Nanobody side chains against a Variovorax flavin reductase

The target, a flavin reductase family protein from Variovorax sp. WS11, poses a problem of mixed chemistry. Its site sets hydrophobic strand residues beside a helix and loops rich in charged and polar groups, so a nanobody must cover greasy surface without stranding charges. Every structure here is modelled, and each gain, loss or tie is a computed estimate rather than a measurement.

Target sequence: MSAVHDSKQFRGALSAFATGITVVTSRSSEGQDFGLTATSFNSVSLDPPMILWSLDRKSSNAEAFAKTGAFAVHVLASDQEHVCKQFSTKGIDRFAGLGCGRGYAEVPVIPGCAAVFECRIAHRYEGGDHVIMVGEVHSFTSGQKDPLVFYRGKICDPFLQPNA

Starting nanobody: QVQLQESGGGLVQAGGSLRLSCAASGSISSFSVMGWYRQAPGKEREFVAAILDASKTIYADSVKGRFTISRDNAKNTVYLQMNSLKPEDTAVYYCAVNEIFSEEMVYWGQGTQVTVSS

Structure prediction before any mutation:
Amino acid sequence: MSAVHDSKQFRGALSAFATGITVVTSRSSEGQDFGLTATSFNSVSLDPPMILWSLDRKSSNAEAFAKTGAFAVHVLASDQEHVCKQFSTKGIDRFAGLGCGRGYAEVPVIPGCAAVFECRIAHRYEGGDHVIMVGEVHSFTSGQKDPLVFYRGKICDPFLQPNA
Amino acid sequence: QVQLQESGGGLVQAGGSLRLSCAASGSISSFSVMGWYRQAPGKEREFVAAILDASKTIYADSVKGRFTISRDNAKNTVYLQMNSLKPEDTAVYYCAVNEIFSEEMVYWGQGTQVTVSS
């Protein structure tokens, strides 16, 4: 029986749910681009089209996300493990070398992703040590690439041929 | 609990080379980001280099072409080969490990001093 307050055991249990990996980006009112890697993406609604993700209140980006009116959620492709890690590295220009464009509300958009959802903020709900960020989808793109997969604490490639 | 131990610092003349090592122990995932930061006296700690995956590394502009980061996955050890050293490279060099998806789980070593004399 796992201890409810043991966050390592709890994260272990959560990791049994296979997810994609996303990078969420936005732009501050001061013109600064920011973003982070997240695995909490999920759908909310088809009409209106809405999605969600959860923001850790301890994130260095938490104050910027509290003030933003828009964000873009990027479903990373199987060849974008380096993007996942770049948005997890402290003290660097997280957008360097990625060839980002601009999308809705001037939010930076990462090219080459499996899908991109460009959103305006619909709701911010309290979720303990996280804030549930709900976006109404203004526009989206869907690519042909296989997604990067996260399962049991590992970046996985379920499309990889055995012993290839 | 992750523990990091740096080694390889020292005194070297300008134009010389040093190789820093950082061994990581404890529960560390194979997909964690390992890298190097440095702090000169009276300055903020700054990024030096990181390994993102087997084919992708990232370097601060001030060290590109002179420093090379590499990793021995079997030993969970990251290396920083520092060539063509300059007096401005003088700093305490810190190894760091970031867990993917957590900006608060940065682990730091105690640092190793690099001093470059002119």
């Amino acid at each position: 029986m796992s201890a409810v307050h043991d966050s390592k055991q709890f994260r272990g249990a959560l990791s049994a749910f296979a997810t994609g990996i996303t990078v969420v980006t936005s732009r501050s009112s001061e013109g600064q681009d920011f973003g982070l890697t997240a695995t909490s993406f999920n759908s909310v609604s088809l009409d209106p089209p809405m999605i969600l993700w959860s923001l850790d209140r301890k994130s260095s980006n938490a104050e910027a996300f509290a003030k933003t009116g828009a964000f873009a959620v990027h479903v990373l492709a199987s060849d974008q493990e380096h993007v996942c890690k770049q948005f997890s590295t402290k003290g660097i220009d997280r957008f360097a070398g990625l060839g980002c464009g601009r999308g809705y509300a001037e939010v930076p958009v990462i090219p080459g992703c499996a899908a991109v959802f460009e959103c305006r903020i619909a709701h911010r709900y309290e979720g303990g040590d996280h804030v549930i960020m709900v976006g109404e989808v203004h526009s989206f793109t869907s690519g042909q690439k296989d997604p990067l997969v996260f399962y049991r604490g590992k970046i996985c490639d379920p499309f990889l041929q055995p012993n290839a | 609990q992750v523990q990091l131990q740096e080694s390889g610092g020292g005194l070297v003349q300008a134009g010389g080379s040093l190789r820093l090592s950082c061994a990581a122990s404890g529960s560390i995932s194979s997909f964690s980001v390992m890298g190097w930061y440095r702090q000169a006296p009276g300055k903020e700690r700054e990024f030096v280099a990181a390994i993102l995956d087997a084919s992708k590394t990232i370097y601060a502009d001030s060290v590109k072409g002179r420093f090379t980061i590499s990793r021995d996955n079997a030993k969970n050890t990251v290396y920083l080969q520092m060539n063509s050293l300059k007096p401005e490279d003088t700093a305490v060099y810190y190894c760091a490990v970031n867990e993917i998806f957590s900006e608060e789980m940065v682990y730091w070593g105690q640092g190793t001093q690099v001093t470059v004399s002119s």

Numbering is sequential along each chain, without an antibody scheme. Swaps are always in the binder, and each design is compared with the parent, the best design so far.

The first design swaps leucine 52 to glutamate in CDR2 and glutamate 104 to tryptophan in CDR3. The leucine lies against the target's helix at His82, Lys85 and Gln86, and the glutamate against target Lys58. The pair ranks far worse and is dropped. No reliable pose emerges; burying a charge against the helix may be costly, but the tryptophan could also be responsible.

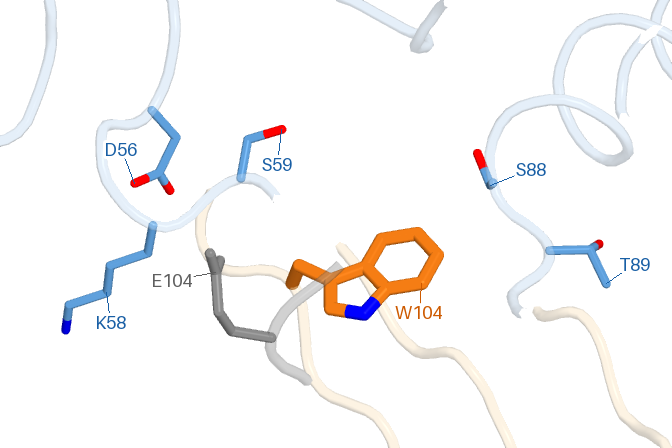
Glutamate 104 to tryptophan, laid onto the parent's pose near target Asp56, Lys58 and Ser59, with the old side chain gray, the new one orange and target residues blue. Each close-up shows one of several predicted models, with close polar atoms joined by dashes; only those that persist from model to model count as bonds in the text.

Alanine 50 to isoleucine and isoleucine 58 to leucine alter CDR2, where the alanine makes no lasting contact and the isoleucine grazes target Gln86 and Ile92. The ranking is essentially unchanged, so the parent stays. Binder Ile50 reaches target Thr89 and Ile92, and binder Leu58 meets Gln86, but this extra packing brings no evident benefit.

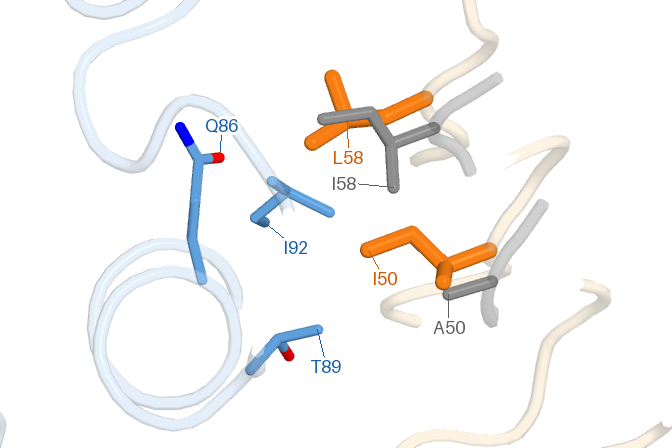
Alanine 50 to isoleucine and isoleucine 58 to leucine, with target Gln86, Thr89 and Ile92.

Next come valine 33 to isoleucine in CDR1, and isoleucine 100 to valine and methionine 105 to leucine in CDR3. The first two old residues rest on target Lys85, while the methionine skims Arg11. The combination is computed to be favorable and becomes the parent. Binder Ile33 keeps target Lys85 and adds Ser88, binder Val100 shifts to Ser88, and position 105 has no steady partner. Trading bulk between positions 33 and 100 may fit the helix better.

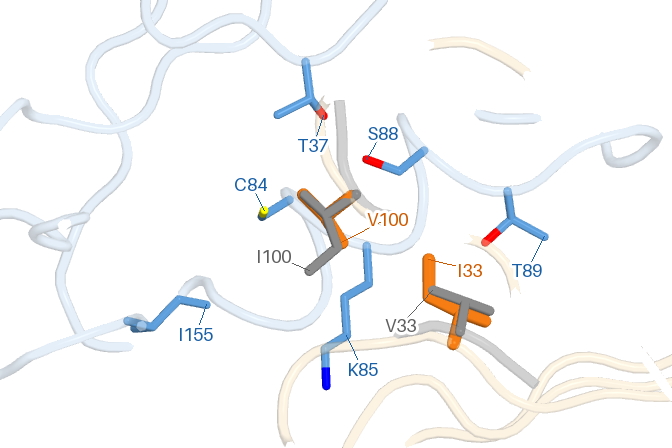
Valine 33 to isoleucine and isoleucine 100 to valine, near target Lys85 and Ser88.

Phenylalanine 101 to glycine is paired with glutamate 104 to isoleucine. The ring occupies a pocket formed by target Ile21, Thr37, Ala38, Thr39, Cys84 and Phe150, and the glutamate hydrogen-bonds to target Ser60. This design is expected to reduce affinity and is set aside. Neither replacement holds a contact, and binder Val100 loses target Ser88. Emptying the pocket is the likely main cost.

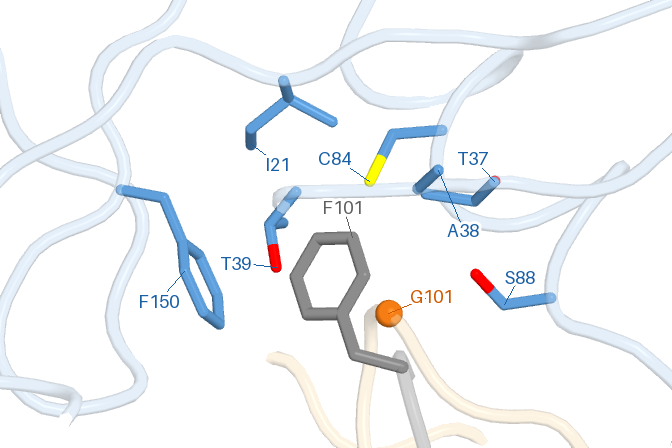
Phenylalanine 101 to glycine, with target Ile21, Thr37, Thr39 and Phe150.

Another design swaps phenylalanine 31 to tyrosine in CDR1 and glutamate 104 to tyrosine. The phenylalanine covers target Phe150, Gly153, Lys154 and Ile155, and the glutamate bonds to Ser60. It ranks better, and both swaps carry forward. Binder Tyr31 keeps most of that patch, while binder Tyr104 lies against target Asp56 and Lys58, where a ring with a polar tip plausibly suits the charged surface. The binder's Val100 also gains a backbone hydrogen bond to target Ser88, and its Val106 meets target Lys90.

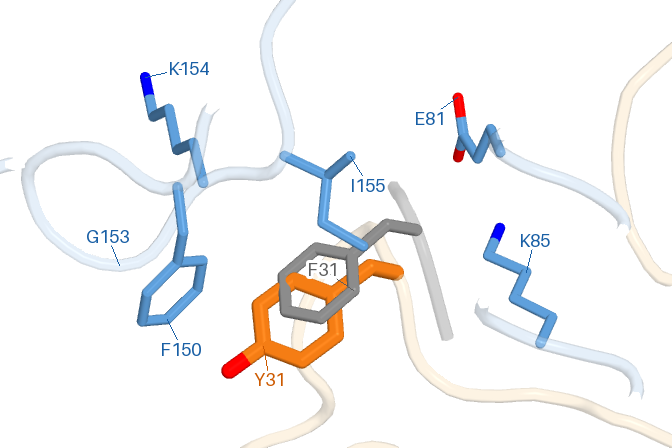
Phenylalanine 31 to tyrosine, beside target Phe150, Gly153, Lys154 and Ile155.

Leucine 52 to aspartate comes with aspartate 53 to threonine and glutamate 103 to aspartate. The leucine sits on the target helix, which the aspartate only brushes. The glutamate hydrogen-bonds to target Ser59 and Ser60 and forms a salt bridge with Arg94. The result is computed to be strongly unfavorable and is discarded. With no dependable pose, the cause is uncertain: position 52 again receives an acid, and a shorter side chain at 103 may fall short of its partners.

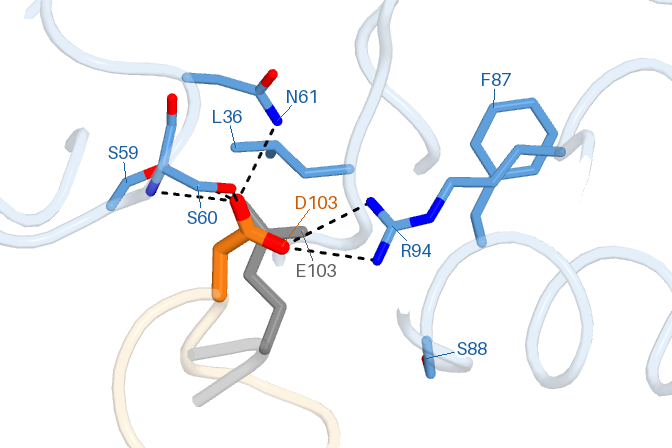
Glutamate 103 to aspartate, near target Ser59, Ser60 and Arg94.

Isoleucine 33 to arginine and leucine 52 to proline replace residues that both touch target Lys85, the former also Ser88 and the latter His82 and Gln86. The design ranks far below the parent, which stands. Its placement is unresolved. Arginine could crowd and repel the target lysine, and proline could distort CDR2.

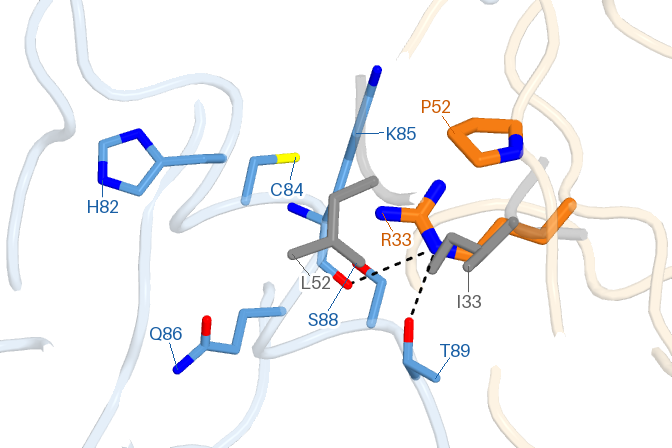
Isoleucine 33 to arginine and leucine 52 to proline, around target His82, Lys85 and Ser88.

Isoleucine 33 to proline is tried with lysine 56 to tyrosine in CDR2. The isoleucine spans target Lys85 and Ser88, and the lysine leans on His82. These swaps are computed to be unfavorable and are not kept. The tyrosine retains target His82, but the proline loses Ser88. Thinner helix coverage may outweigh new contacts elsewhere with target Gly153 and Thr89.

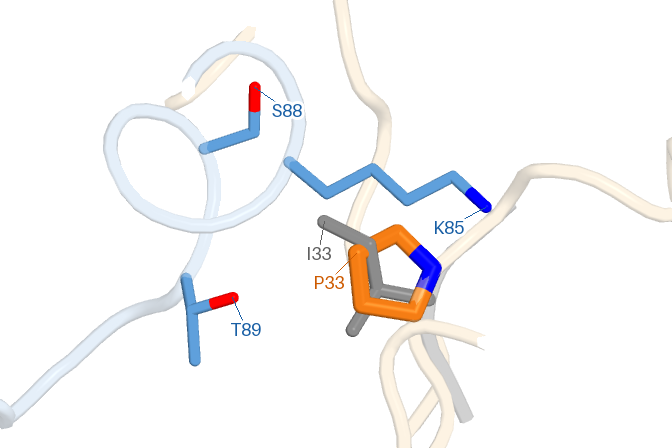
Isoleucine 33 to proline, with target Lys85, Ser88 and Thr89.

Tyrosine 31 to serine removes the ring from target Phe150, Lys154 and Ile155, while asparagine 98 to threonine changes a CDR3 residue bonded to the backbone of target Lys90. The effect is computed to be neutral, leaving the parent in place. The serine keeps only target Ile155, and the threonine loses the bond. Compensation may come from binder Ser30, whose backbone now bonds to target Lys85, and binder Asp53, which meets target Glu81.

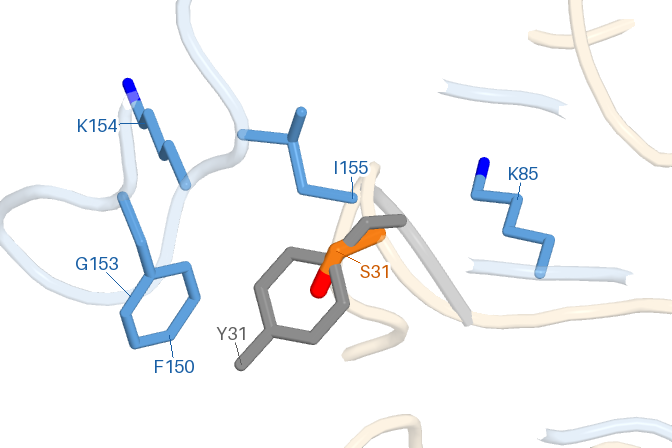
Tyrosine 31 to serine, near target Phe150, Lys154 and Ile155.

Tyrosine 31 to arginine alters the same patch, alongside valine 100 to leucine, where the valine touches and backbone-bonds to target Ser88. Affinity is expected to fall, so the parent remains. The arginine leaves the patch and only grazes target Lys85, perhaps repelled by nearby lysines. The leucine trades target Ser88 for Cys84, Lys85 and Ile155.

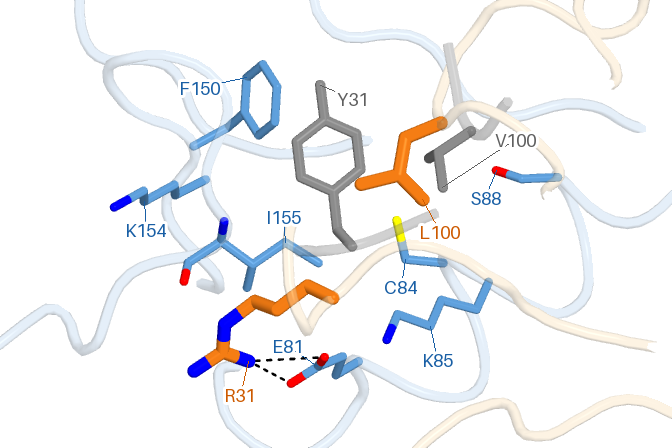
Tyrosine 31 to arginine and valine 100 to leucine, among target Cys84, Lys85, Ser88 and Ile155.

Tyrosine 31 to isoleucine and asparagine 98 to glutamine revisit the contacts with the target's Phe150 patch and Lys90 backbone. This pair is expected to enhance affinity and becomes the parent. The isoleucine covers target Phe150 and Ile155, suggesting that a ring is unnecessary. The longer amide preserves the backbone bond and adds packing on target Thr89. Elsewhere, contacts form with target Glu81 and Thr37, while binder Val106 loses target Lys90.

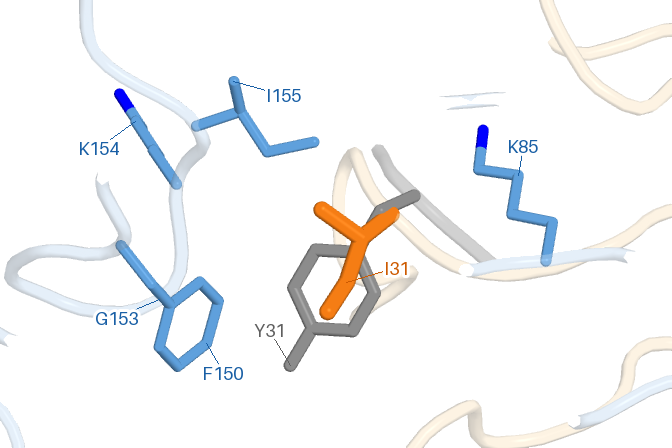
Tyrosine 31 to isoleucine, beside target Phe150 and Ile155.

One design combines isoleucine 31 to glutamate, leucine 52 to proline, phenylalanine 101 to isoleucine and valine 106 to alanine. The old residues respectively touch target Phe150 and Ile155, the helix, the pocket and, faintly, Lys90. It ranks worse and is dropped. The glutamate forms a salt bridge with target Lys85 but approaches the like-charged Glu81. The proline gives up target His82 and Gln86, the new isoleucine misses Ile21 and Thr37, and the alanine changes little. Lost packing probably outweighs the salt bridge.

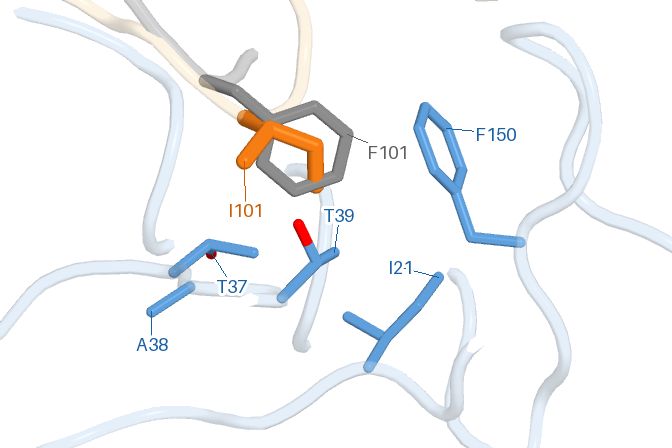
Phenylalanine 101 to isoleucine, with target Ile21, Thr37, Ala38, Thr39 and Phe150.

Serine 32 to histidine, aspartate 53 to threonine, isoleucine 58 to leucine and serine 102 to arginine come together. The aspartate contacts target Glu81 and His82; the others, in order, just graze Lys85, Ile92 and Arg11. The set is computed to be favorable, and all are adopted. The threonine keeps the aspartate's packing without its charge, possibly easing repulsion from target Glu81. The arginine lies against target Arg11 despite their like charges, while the histidine and leucine stay peripheral. The backbone of binder Ser30 bonds to target Lys85, and that serine also bonds to the Ile155 backbone, although binder Ile31 loses Ile155. No single swap can be credited.

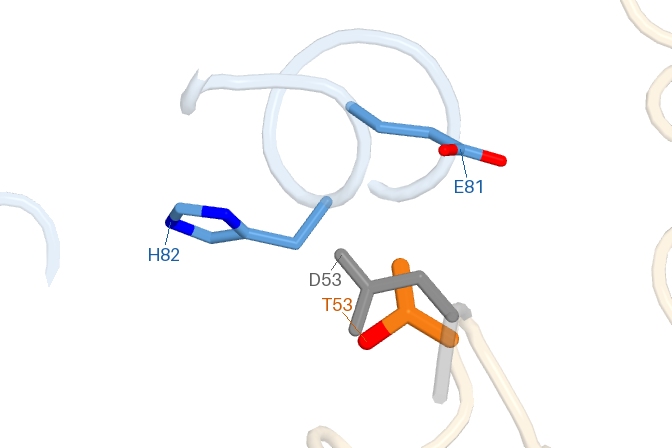
Aspartate 53 to threonine, beside target Glu81 and His82.

Lysine 56 to serine accompanies glutamate 99 to histidine in CDR3. The lysine rests on target His82, and the glutamate has no stable partner. Predicted affinity drops sharply, and the parent is retained. The serine moves to target Lys85, while the histidine remains unengaged. Binder Leu52 loses target His82, and both it and binder Ser30 lose their backbone bonds to target Lys85, suggesting a loosened grip on the helix.

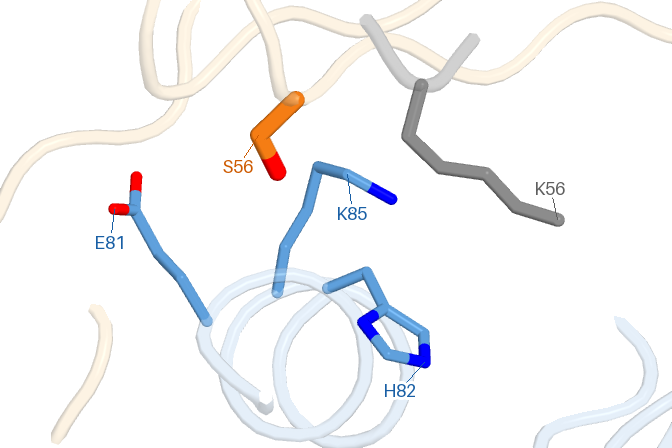
Lysine 56 to serine, with target Glu81, His82 and Lys85.

Isoleucine 33 to threonine and phenylalanine 101 to tyrosine add hydroxyls where the parent packs against target Lys85 and Ser88 and into the pocket. The design ranks much worse and is not adopted. The threonine leaves the helix to hydrogen-bond with target Thr89, and the tyrosine merely brushes Arg11 and Thr39. The pocket may lack room or a partner for the hydroxyl.

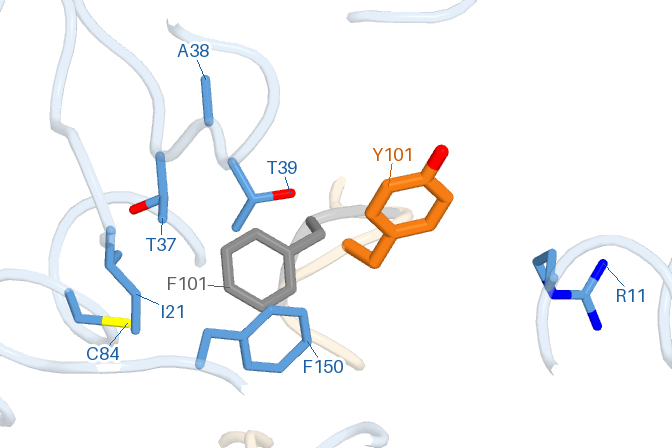
Phenylalanine 101 to tyrosine, with target Arg11, Ile21, Thr37, Thr39 and Phe150.

The best design overall is the parent that acquired His32, Thr53, Leu58 and Arg102. It ranks far above the start and has a confidently predicted interface.

Its sequence: QVQLQESGGGLVQAGGSLRLSCAASGSISSIHIMGWYRQAPGKEREFVAAILTASKTLYADSVKGRFTISRDNAKNTVYLQMNSLKPEDTAVYYCAVQEVFREYLVYWGQGTQVTVSS

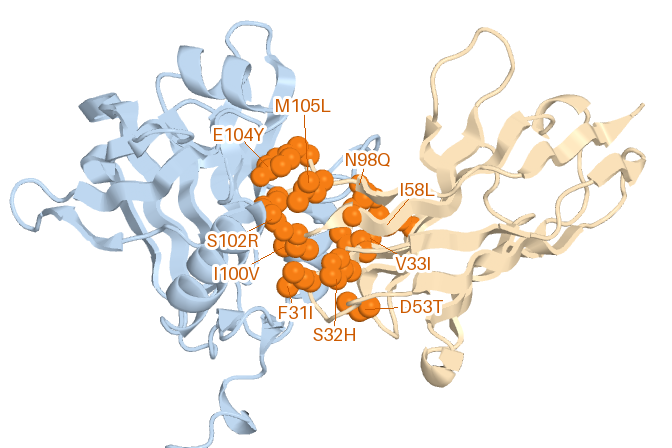
The final complex, with the target pale blue, the binder pale orange and side chains that differ from the start as orange spheres.

The predictions favor phenylalanine at binder position 101, filling the pocket at target Ile21, Thr37, Thr39 and Phe150. Along the target helix from Glu81 to Ser88, they favor aliphatic side chains at binder Ile33, Leu52 and Val100, with neutral Thr53 and long Lys56 alongside. Binder Gln98 and framework Tyr37 supply hydrogen bonds to the target's Lys90 backbone, while framework Phe47 covers target Thr89 and Ile92. Binder Glu103 provides an acid for target Ser60 and Arg94, and binder Tyr104 a ring against target Lys58. Position 31 accepts varied uncharged residues, with isoleucine in the best design.

The predictions argue against charge at binder positions 31, 33 and 52, proline at 33 or 52, serine at 56, and shrinking or hydroxylating the ring at 101. Since every swap had company, these preferences are inferences from combinations.